This nanobody starts out lying across one face of TraF, a pilus assembly protein that bacteria use in conjugation, with its CDR2 loop doing most of the touching. The target here is the conjugal transfer pilus assembly protein TraF from Pseudomonadota, possibly just one domain of it. Everything below is computed: no laboratory affinity measurement supports any pose or verdict, so each is a prediction.

Target sequence, TraF: MQRPVSTVAKRAWLDNRKADRDAVLTNLSQRYGLFYFFAQSCGACEVFSPILRSVADSHRMAVMAVSMDGGPSRDFPRYVVDSGQRARMGISGNETPALVLFDTATRKTIPVGYGILSADEIMERIFTLTNTKVGSDY

Starting nanobody, 117 residues: QVQLVESGGGLVQAGDSLRLSCAASGRAFDPFSLGWFRQAPGKERERVASIFSPDWFTDYADSVKGRFTISRDNAKRTLYLQMNTLKPEDTAVYYCAALEGGRPRYWGQGTQVTVSS

Predicted complex (target, then binder):
């Protein structure tokens, strides 16, 4: 028989999971960075860029912003123009926005997502991709 | 004013190693991206290696991969290029560069590297 879950217990469980995620994400900045592929011509990038900036700043995660068309971004004024970096990382296609996690210890790239992600989606995907105890969850 | 000053060039023999340094002053101290470029006689300037802030990502031209290593020391405001197993085709003027607005904007005056066979 299912027991009803109190509103207080559910809120405490959600708060604890968010605190775990935030602690992990803050610690990950010592090992992981993010590649953000964008274009000035990309309308979805205008929506996604400020979301990504906020998440990265909140967790002190370094972002290497890469312009695929050479144009600027208001939210990422410090960027580089792609000159083969995307292809050399094995990230196929030209989709923007594209968010990729980079493991500085192994130098491997792990796609986080394409298109517009919410702040919660960014954080949850990064948490899932980097949680070495995934095999211990149910 | 942003200034970048290269040093460590010289004449060496094939197979030797050489370490280039680039001292940065002014606003170029904490650029998002730093790089080494080179220009051989009669050729266009080409990218050799890049390092990004923080220095968790490096990228190399295919011709130097495995032989050259880019690094930086933020406390000393210095960029390095360790060049091992040098070949005559590495002969060039080597330039340090800092990127702003997505492109190299600040250049050093260059340092000559000559590799004799």
């Amino acid at each position: 028989m299912q027991r009803p879950v109190s509103t207080v217990a559910k809120r405490a469980w959600l708060d604890n999971r968010k605190a775990d995620r935030d602690a992990v994400l803050t610690n990950l900045s010592q090992r992981y960075g993010l590649f953000y592929f964008f274009a000035q011509s990309c309308g979805a990038c205008e929506v996604f860029s400020p979301i990504l900036r906020s998440v990265a700043d909140s967790h002190r995660m370094a972002v290497m912003a890469v312009s695929m068309d050479g144009g600027p971004s208001r939210d990422f004024p410090r960027y580089v123009v792609d000159s083969g970096q995307r292809a050399r990382m094995g990230i196929s296609g030209n989709e923007t926005p594209a968010l990729v996690l980079f493991d500085t210890a192994t130098r491997k790239t792990i796609p986080v997502g394409y298109g517009i992600l919410s702040a919660d989606e960014i954080m949850e995907r990064i948490f899932t991709l980097t949680n070495t105890k995934v095999g211990s969850d149910y | 004013q942003v200034q970048l000053v290269e040093s460590g060039g010289g004449l060496v023999q094939a197979g030797d190693s050489l370490r280039l340094s680039c001292a940065a002053s002014g606003r170029a101290f904490d650029p998002f991206s730093l790089g080494w470029f080179r220009q051989a006689p009669g050729k266009e300037r080409e990218r050799v290696a890049s390092i990004f802030s923080p220095d968790w990502f490096t990228d190399y031209a295919d011709s130097v991969k495995g032989r050259f290593t880019i690094s930086r020391d933020n406390a000393k405001r210095t960029l390095y290029l360790q060049m091992n197993t040098l070949k005559p085709e590495d002969t060039a003027v080597y330039y340090c560069a800092a990127l702003e607005g997505g492109r190299p904007r600040y250049w050093g005056q260059g340092t000559q590297v000559t590799v004799s066979s």

How does the starting design sit? In the model, Trp56 of CDR2 is the centrepiece. It lies against the target's Gly33, Phe35, Ala62, Phe102 and Thr104, and its backbone hydrogen-bonds to Arg107. Around it, binder Phe52 covers Met64 and Val80, Pro54 rests on Ala62, and Phe57 meets Phe35, Met64 and Met89. Binder Asp59 forms a salt bridge with target Arg88, although framework Arg47 brings a like charge close to that same arginine. From CDR1, Phe32 leans on Met64, Arg78 and Tyr79. In CDR3, the backbones of Gly101 and Gly102 hydrogen-bond to Tyr79 and Val81.

This design is the first incumbent. Each step changes the current incumbent, and a variant replaces it only if predicted to bind better.

### Step 1: CDR1 and CDR2

Briefly: S33Y/W56F/F57L and binding?

Result: Predicted to impair it. The incumbent stays. Ser33 only grazes the target's Val80, but Trp56 and Phe57 cover much of the greasy patch around Phe35 and Met64. No reliable pose emerges for the variant, so its new contacts can't be read. Phenylalanine and leucine are both smaller than the side chains they replace, which may leave that patch less well covered, though three substitutions arrive together and none can be singled out.

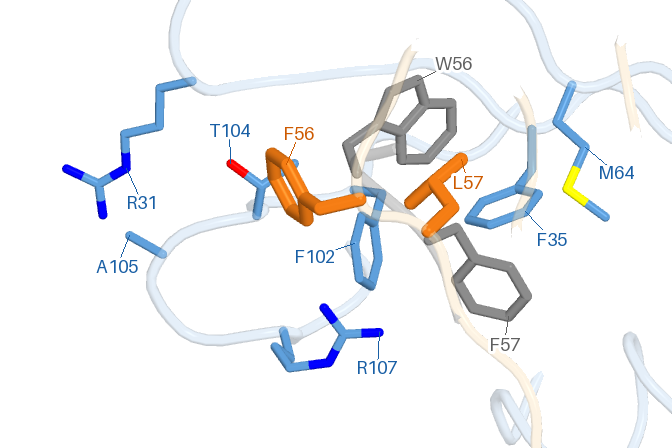
W56F and F57L near target residues Phe35, Met64, Phe102 and Arg107, with the old side chains gray, the new ones orange, the target's residues blue, and the variant laid onto the earlier pose. Dashes in these pictures mark polar contacts in a single prediction; the discussion ignores those that don't recur across predictions.

### Step 2: around the tip of CDR2

For binding to the target, is the P31S/F52Y/S53T variant an upgrade or a downgrade?

Result: A downgrade, by prediction, and the incumbent is kept. Pro31 in CDR1 and Ser53 in CDR2 have no lasting contact with the target, while Phe52 sits on Met64 and Val80. Tyrosine keeps the aromatic ring and adds a hydroxyl. The variant's pose is too uncertain to show what changes, so the contacts leave this result unexplained.

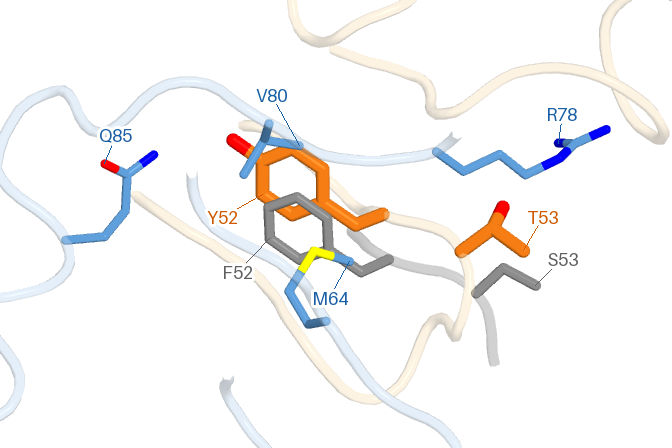
F52Y and S53T beside target residues Met64, Arg78, Val80 and Gln85.

### Step 3: CDR2 and CDR3

Would you be able to tell me whether F52H/S53R/G101L damages the interface between this binder and the target?

Result: Yes, predicted binding suffers, and the incumbent remains. Phe52 again gives up its place on Met64 and Val80, and Gly101, whose backbone hydrogen-bonds to Tyr79, gains a bulky side chain. Histidine is more polar than phenylalanine and so perhaps a poorer partner for Met64 and Val80. That is only a partial inference, since the three substitutions are not separated and the modelled pose is unreliable.

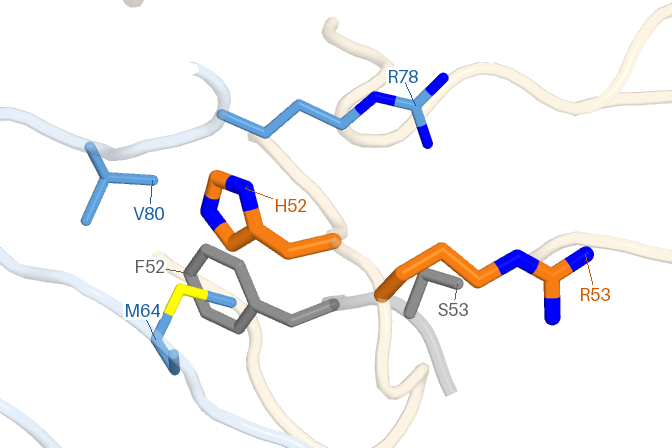
F52H and S53R beside target residues Met64, Arg78 and Val80.

### Step 4: CDR1 alone

Can you please tell me, is the F32Y variant better, worse, or the same as the incumbent for binding the target?

Result: Worse, according to the prediction; the incumbent holds its place. Here a single substitution carries the whole effect. Phe32 rests on Met64, Arg78 and Tyr79, and tyrosine differs from it only by a hydroxyl. That extra polarity may suit a spot beside Met64 poorly, but the variant has no dependable pose to confirm it.

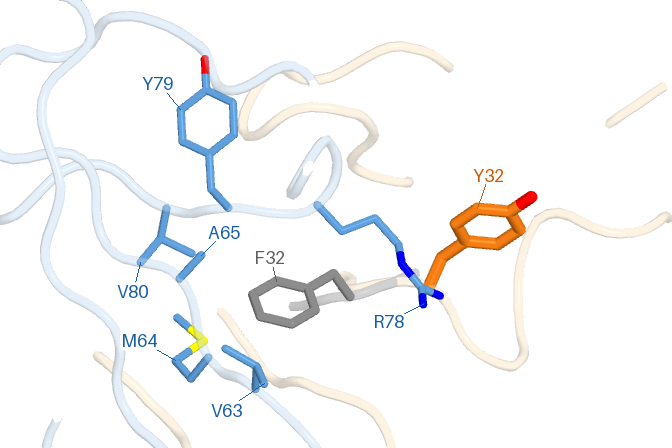
F32Y beside target residues Met64, Arg78, Tyr79 and Val80.

### Step 5: CDR1 with CDR2

Imagine a version of this binder that differs from the incumbent only by D30S/F32Y/S53I. How would its affinity for the target compare?

Result: Lower predicted affinity than the incumbent, which stays. Asp30 makes only slight contact with the target's Arg78, and Ser53 has no steady partner. Phe32 has the most contact to lose. The outcome agrees with F32Y on its own in step 4, but whether D30S or S53I adds to the harm is unknown, as the new pose can't be trusted.

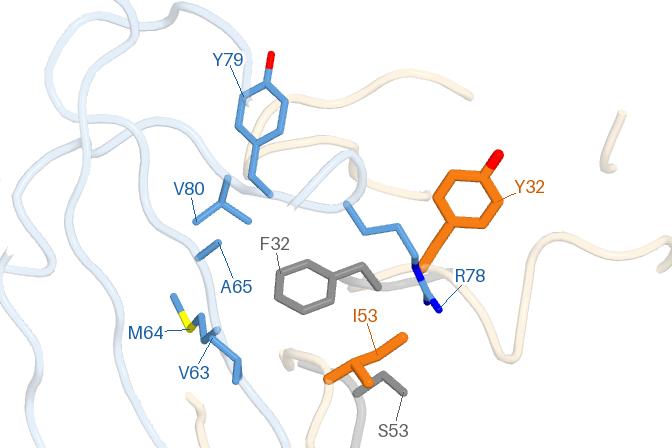
F32Y and S53I beside target residues Met64, Arg78, Tyr79 and Val80, with the variant laid onto the earlier pose.

### Step 6: CDR1 with CDR3

Does P31D/F32Y/G102N favour binding or disfavour it?

Result: Neither, it seems; the prediction is about level, so the incumbent is retained. This time the pose is readable. The side chain of Asn102 hydrogen-bonds to the backbone of Val81 and lies against that residue, where Gly102 had used its own backbone. In exchange, Gly101 loses its backbone hydrogen bond to Tyr79, and Tyr32 no longer has the steady contacts of Phe32. Asp31 merely brushes Arg78. Gains and losses may roughly cancel.

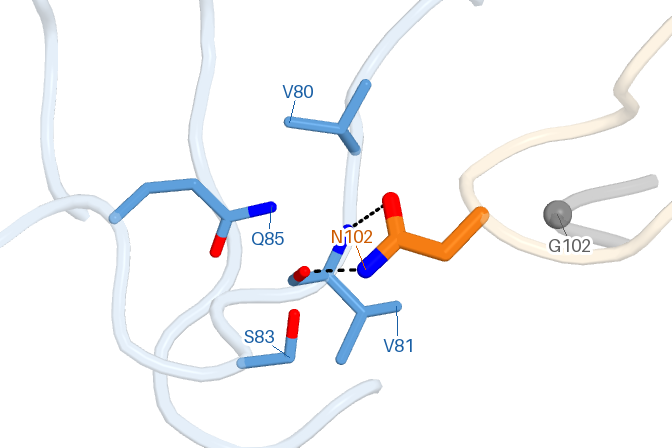
G102N beside target residues Val80, Val81, Ser83 and Gln85, with the old binder laid onto the new pose.

### Step 7: CDR1 with CDR2 again

Briefly: P31D/F32Y/F52Y and binding?

Result: Expected to impair it, leaving the incumbent in place. Phe32 and Phe52 both touch Met64, and both become tyrosine here, while Pro31 starts with no steady contact. Two added hydroxyls make this side of the interface more polar, which may not help beside a methionine. Without a trustworthy pose, the harm can't be divided among the three.

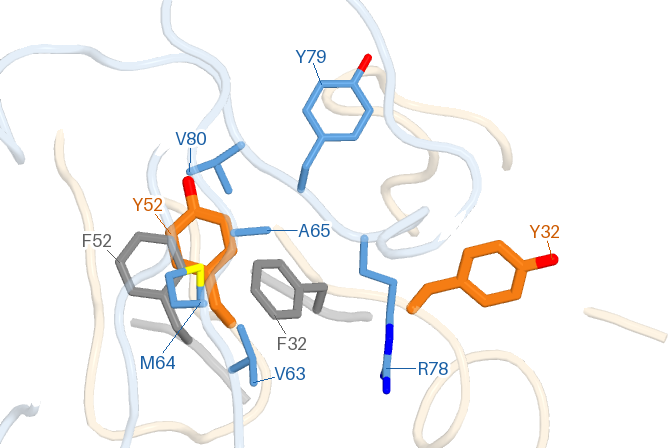
F52Y and F32Y beside target residues Met64, Arg78, Tyr79 and Val80.

### Step 8: the end of CDR2

For binding to the target, is the F57Y variant an upgrade or a downgrade?

Result: An upgrade, by prediction, and F57Y is carried forward in a new incumbent. Phe57 had lain on Phe35, Met64 and Met89; Tyr57 stays on Phe35 and now also meets Phe102, while its contacts with the two methionines drop out. The ring is kept, so aromatic packing survives. The hydroxyl is the only chemical difference, yet the listed contacts don't show how it helps.

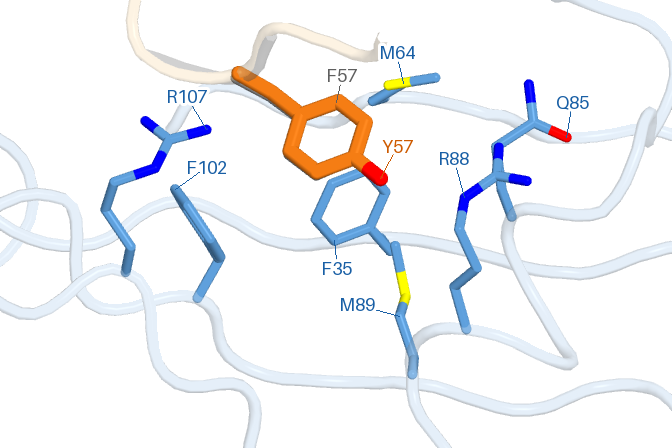
F57Y beside target residues Phe35, Met64, Met89 and Phe102.

### Step 9: all three CDRs

Would you be able to tell me whether F32W/Y57M/L99I damages the interface between this binder and the target?

Result: Yes, and the predicted loss is large. The incumbent, with Tyr57, stays. Phe32 leans on Met64, Arg78 and Tyr79, Tyr57 on Phe35 and Phe102, and Leu99 of CDR3 on Val80. Methionine has no ring to set against those two target phenylalanines, a plausible part of the loss. The three changes are not separated, and the variant's pose is unreliable.

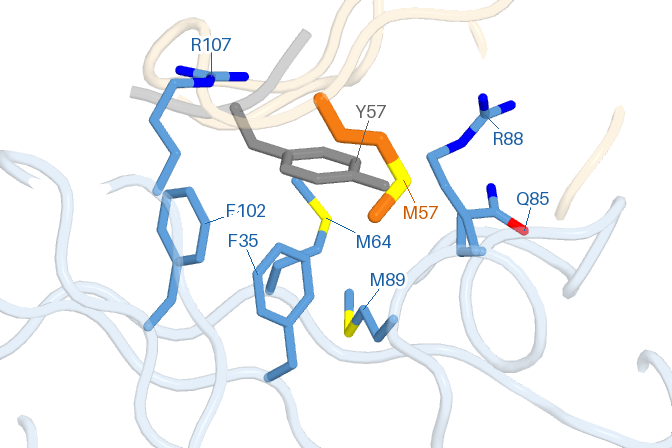
Y57M beside target residues Phe35, Met64, Met89 and Phe102.

### Step 10: one position in CDR1

Can you please tell me, is the P31D variant better, worse, or the same as the incumbent for binding the target?

Result: Far worse, the model predicts, so the incumbent is unchanged. Pro31 has no steady contact to lose, and an acidic side chain in reach of target Arg78 might have been expected to help. Charge therefore doesn't account for the result, and with no dependable pose the contacts offer no other answer.

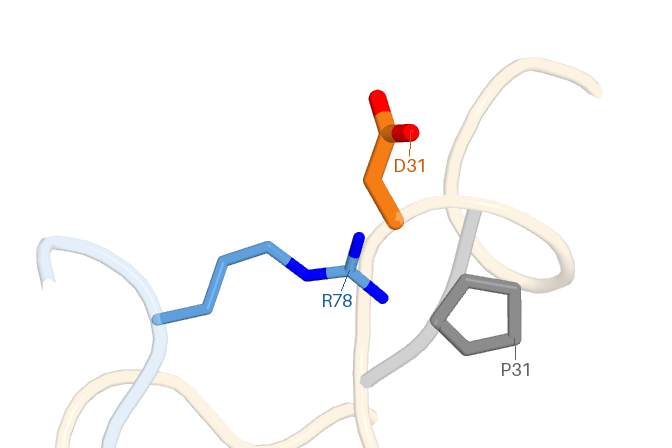
P31D beside target residue Arg78, with the variant laid onto the earlier pose.

### Step 11: CDR1 with two CDR2 positions

Imagine a version of this binder that differs from the incumbent only by P31A/D55E/Y57F. How would its affinity for the target compare?

Result: Much lower predicted affinity than the incumbent, which stays. Pro31 and Asp55 lack steady target contacts; Tyr57 has Phe35 and Phe102. Y57F undoes the substitution gained in step 8, so some loss fits. How much belongs to the other two can't be told, and the pose is too doubtful to help.

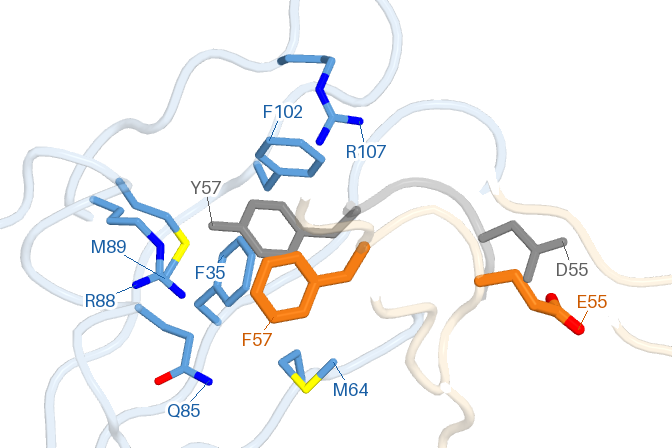
Y57F and D55E beside target residues Phe35, Met64, Met89 and Phe102.

### Step 12: the acid facing Arg88

Does S33G/S53V/D59Y favour binding or disfavour it?

Result: It strongly disfavours it, by prediction, and the incumbent is kept. Ser33 and Ser53 touch Val80 and Arg78 only lightly, whereas Asp59 holds a salt bridge with Arg88. Tyrosine carries no negative charge at ordinary pH and can't replace that bridge, a likely contributor. The three substitutions still come as a set, without a reliable pose.

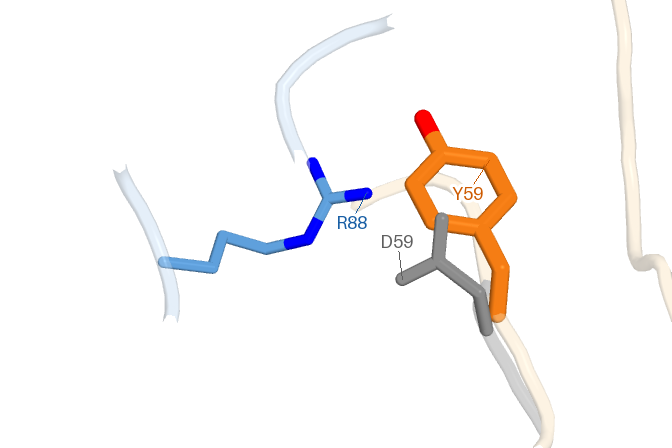
D59Y beside target residue Arg88, with the variant laid onto the earlier pose.

### Step 13: the CDR3 glycines

Briefly: P31G/G101P/G102D and binding?

Result: Predicted to impair it badly; the incumbent stands. Gly101 and Gly102 make backbone hydrogen bonds to the target's Tyr79 and Val81. Swapping one flexible glycine for rigid proline and the other for a charged residue may disturb them. The model gives no firm pose to check this, and P31G might also play a part.

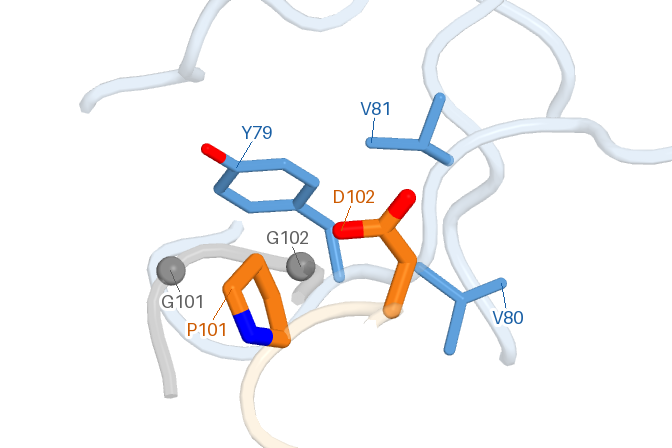
G102D and G101P beside target residues Tyr79, Val80 and Val81.

### Step 14: CDR2 with CDR3

For binding to the target, is the F52Y/S53I/G101H variant an upgrade or a downgrade?

Result: An upgrade, by prediction, and all three substitutions join F57Y in the new incumbent. Tyr52 stays on Met64 and Val80 and adds a hydrogen bond to Gln85. The His101 side chain hydrogen-bonds to the backbone of Tyr79 and packs against that residue, while its backbone bonds with that of Val81. Ile53 still only skims Arg78. Pro54 gains Val63 and Met64, but Asp30 loses a salt bridge with Arg78, and Phe32 lets go of Arg78 and Tyr79. The new polar contacts plausibly outweigh these losses, with credit shared across the set.

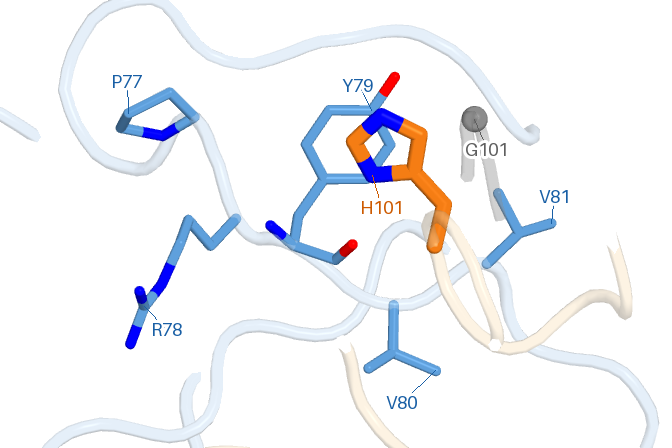
G101H beside target residues Arg78, Tyr79, Val80 and Val81, with the old binder laid onto the new pose.

### Step 15: CDR1 with CDR3

Would you be able to tell me whether P31D/G102S/R105A damages the interface between this binder and the target?

Result: Yes, predicted binding suffers, and the incumbent remains. Yet the contacts look promising: Asp31 forms a salt bridge with Arg78, and the Ser102 side chain hydrogen-bonds to the backbone of Val81. Position 105 has no steady contact before or after. Asp59 loses its packing on Arg88, but it is unclear whether that explains the drop.

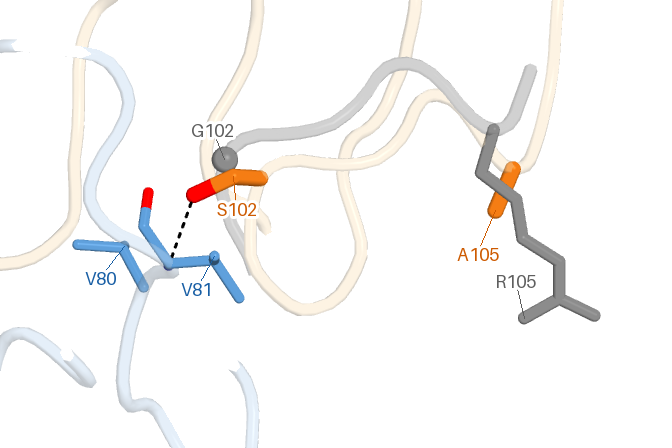
G102S and R105A beside target residues Val80 and Val81.

### Step 16: CDR1 with the CDR2 turn

Can you please tell me, is the P31D/F32Y/D55G variant better, worse, or the same as the incumbent for binding the target?

Result: Better, the model predicts, so all three substitutions are carried forward. Asp31 forms a salt bridge with Arg78. Position 32 already lacked steady contact in this incumbent, and Tyr32 has none either; nor does Gly55. Nearby, Trp56 gains a side-chain hydrogen bond to the backbone of Ala62, and Tyr57 regains Phe102. Opposite charges at 31 and 78 may help, but the same bridge appeared in step 15's weaker variant, so it can't be the whole story.

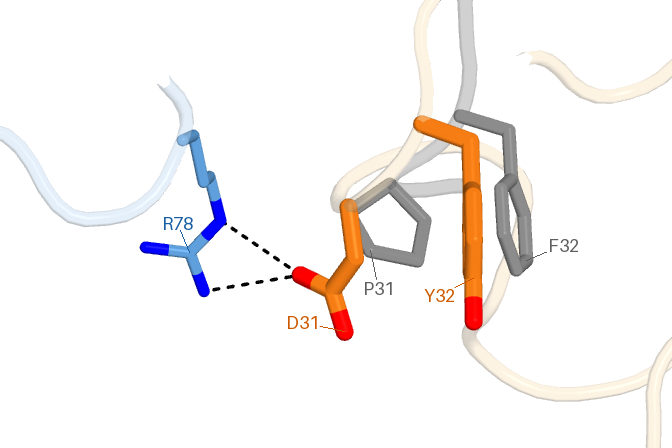
P31D and F32Y beside target residue Arg78.

### The final design

The last incumbent is the best overall, predicted to bind far better than the start. It carries P31D/F32Y/F52Y/S53I/D55G/F57Y/G101H.

Final nanobody: QVQLVESGGGLVQAGDSLRLSCAASGRAFDDYSLGWFRQAPGKERERVASIYIPGWYTDYADSVKGRFTISRDNAKRTLYLQMNTLKPEDTAVYYCAALEHGRPRYWGQGTQVTVSS

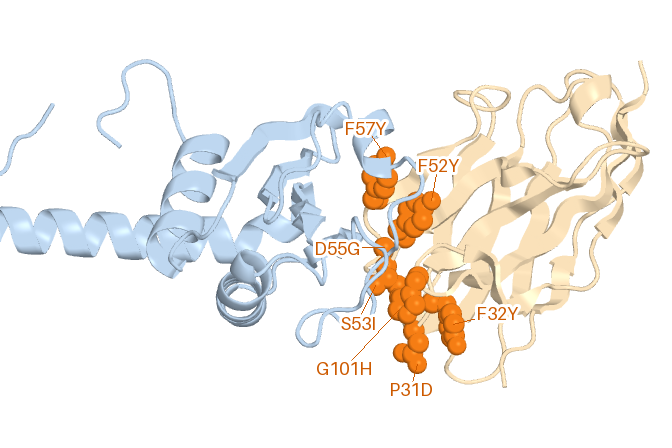
The whole final complex, with the target pale blue, the binder pale orange, and the side chains that differ from the start shown as orange spheres.

### What does this target want from a binder?

The predictions favor a CDR2 that lays aromatic side chains over the patch formed by Phe35, Ala62, Met64 and Phe102. Trp56 is its centre, and the one variant that shrank it did worse, though in company. At 57, tyrosine is the best-supported choice: it beat phenylalanine alone, while leucine and methionine appeared only in losing sets. At 52, an aromatic ring suits Met64 and Val80. Tyrosine can also reach Gln85, but it lost in two earlier sets before joining a winning one. Pro54 fits beside Ala62 and was never varied.

Around this patch, polarity and charge matter. An acid at 59 pairs with Arg88 and is worth keeping. In CDR3, histidine at 101 belongs to a winning set, while leucine and proline there belong to losing ones. Glycine at 102 is the safest choice, since no replacement improved the prediction.

CDR1 depends on context. P31D hurts alone yet features in the final gain, and F32Y hurts while Phe32 is packed but is tolerated once that contact has gone. Such substitutions are best retested whenever the incumbent changes. The main things to avoid are losing the ring at 57, removing the acid at 59, and trusting a new contact as proof of better binding.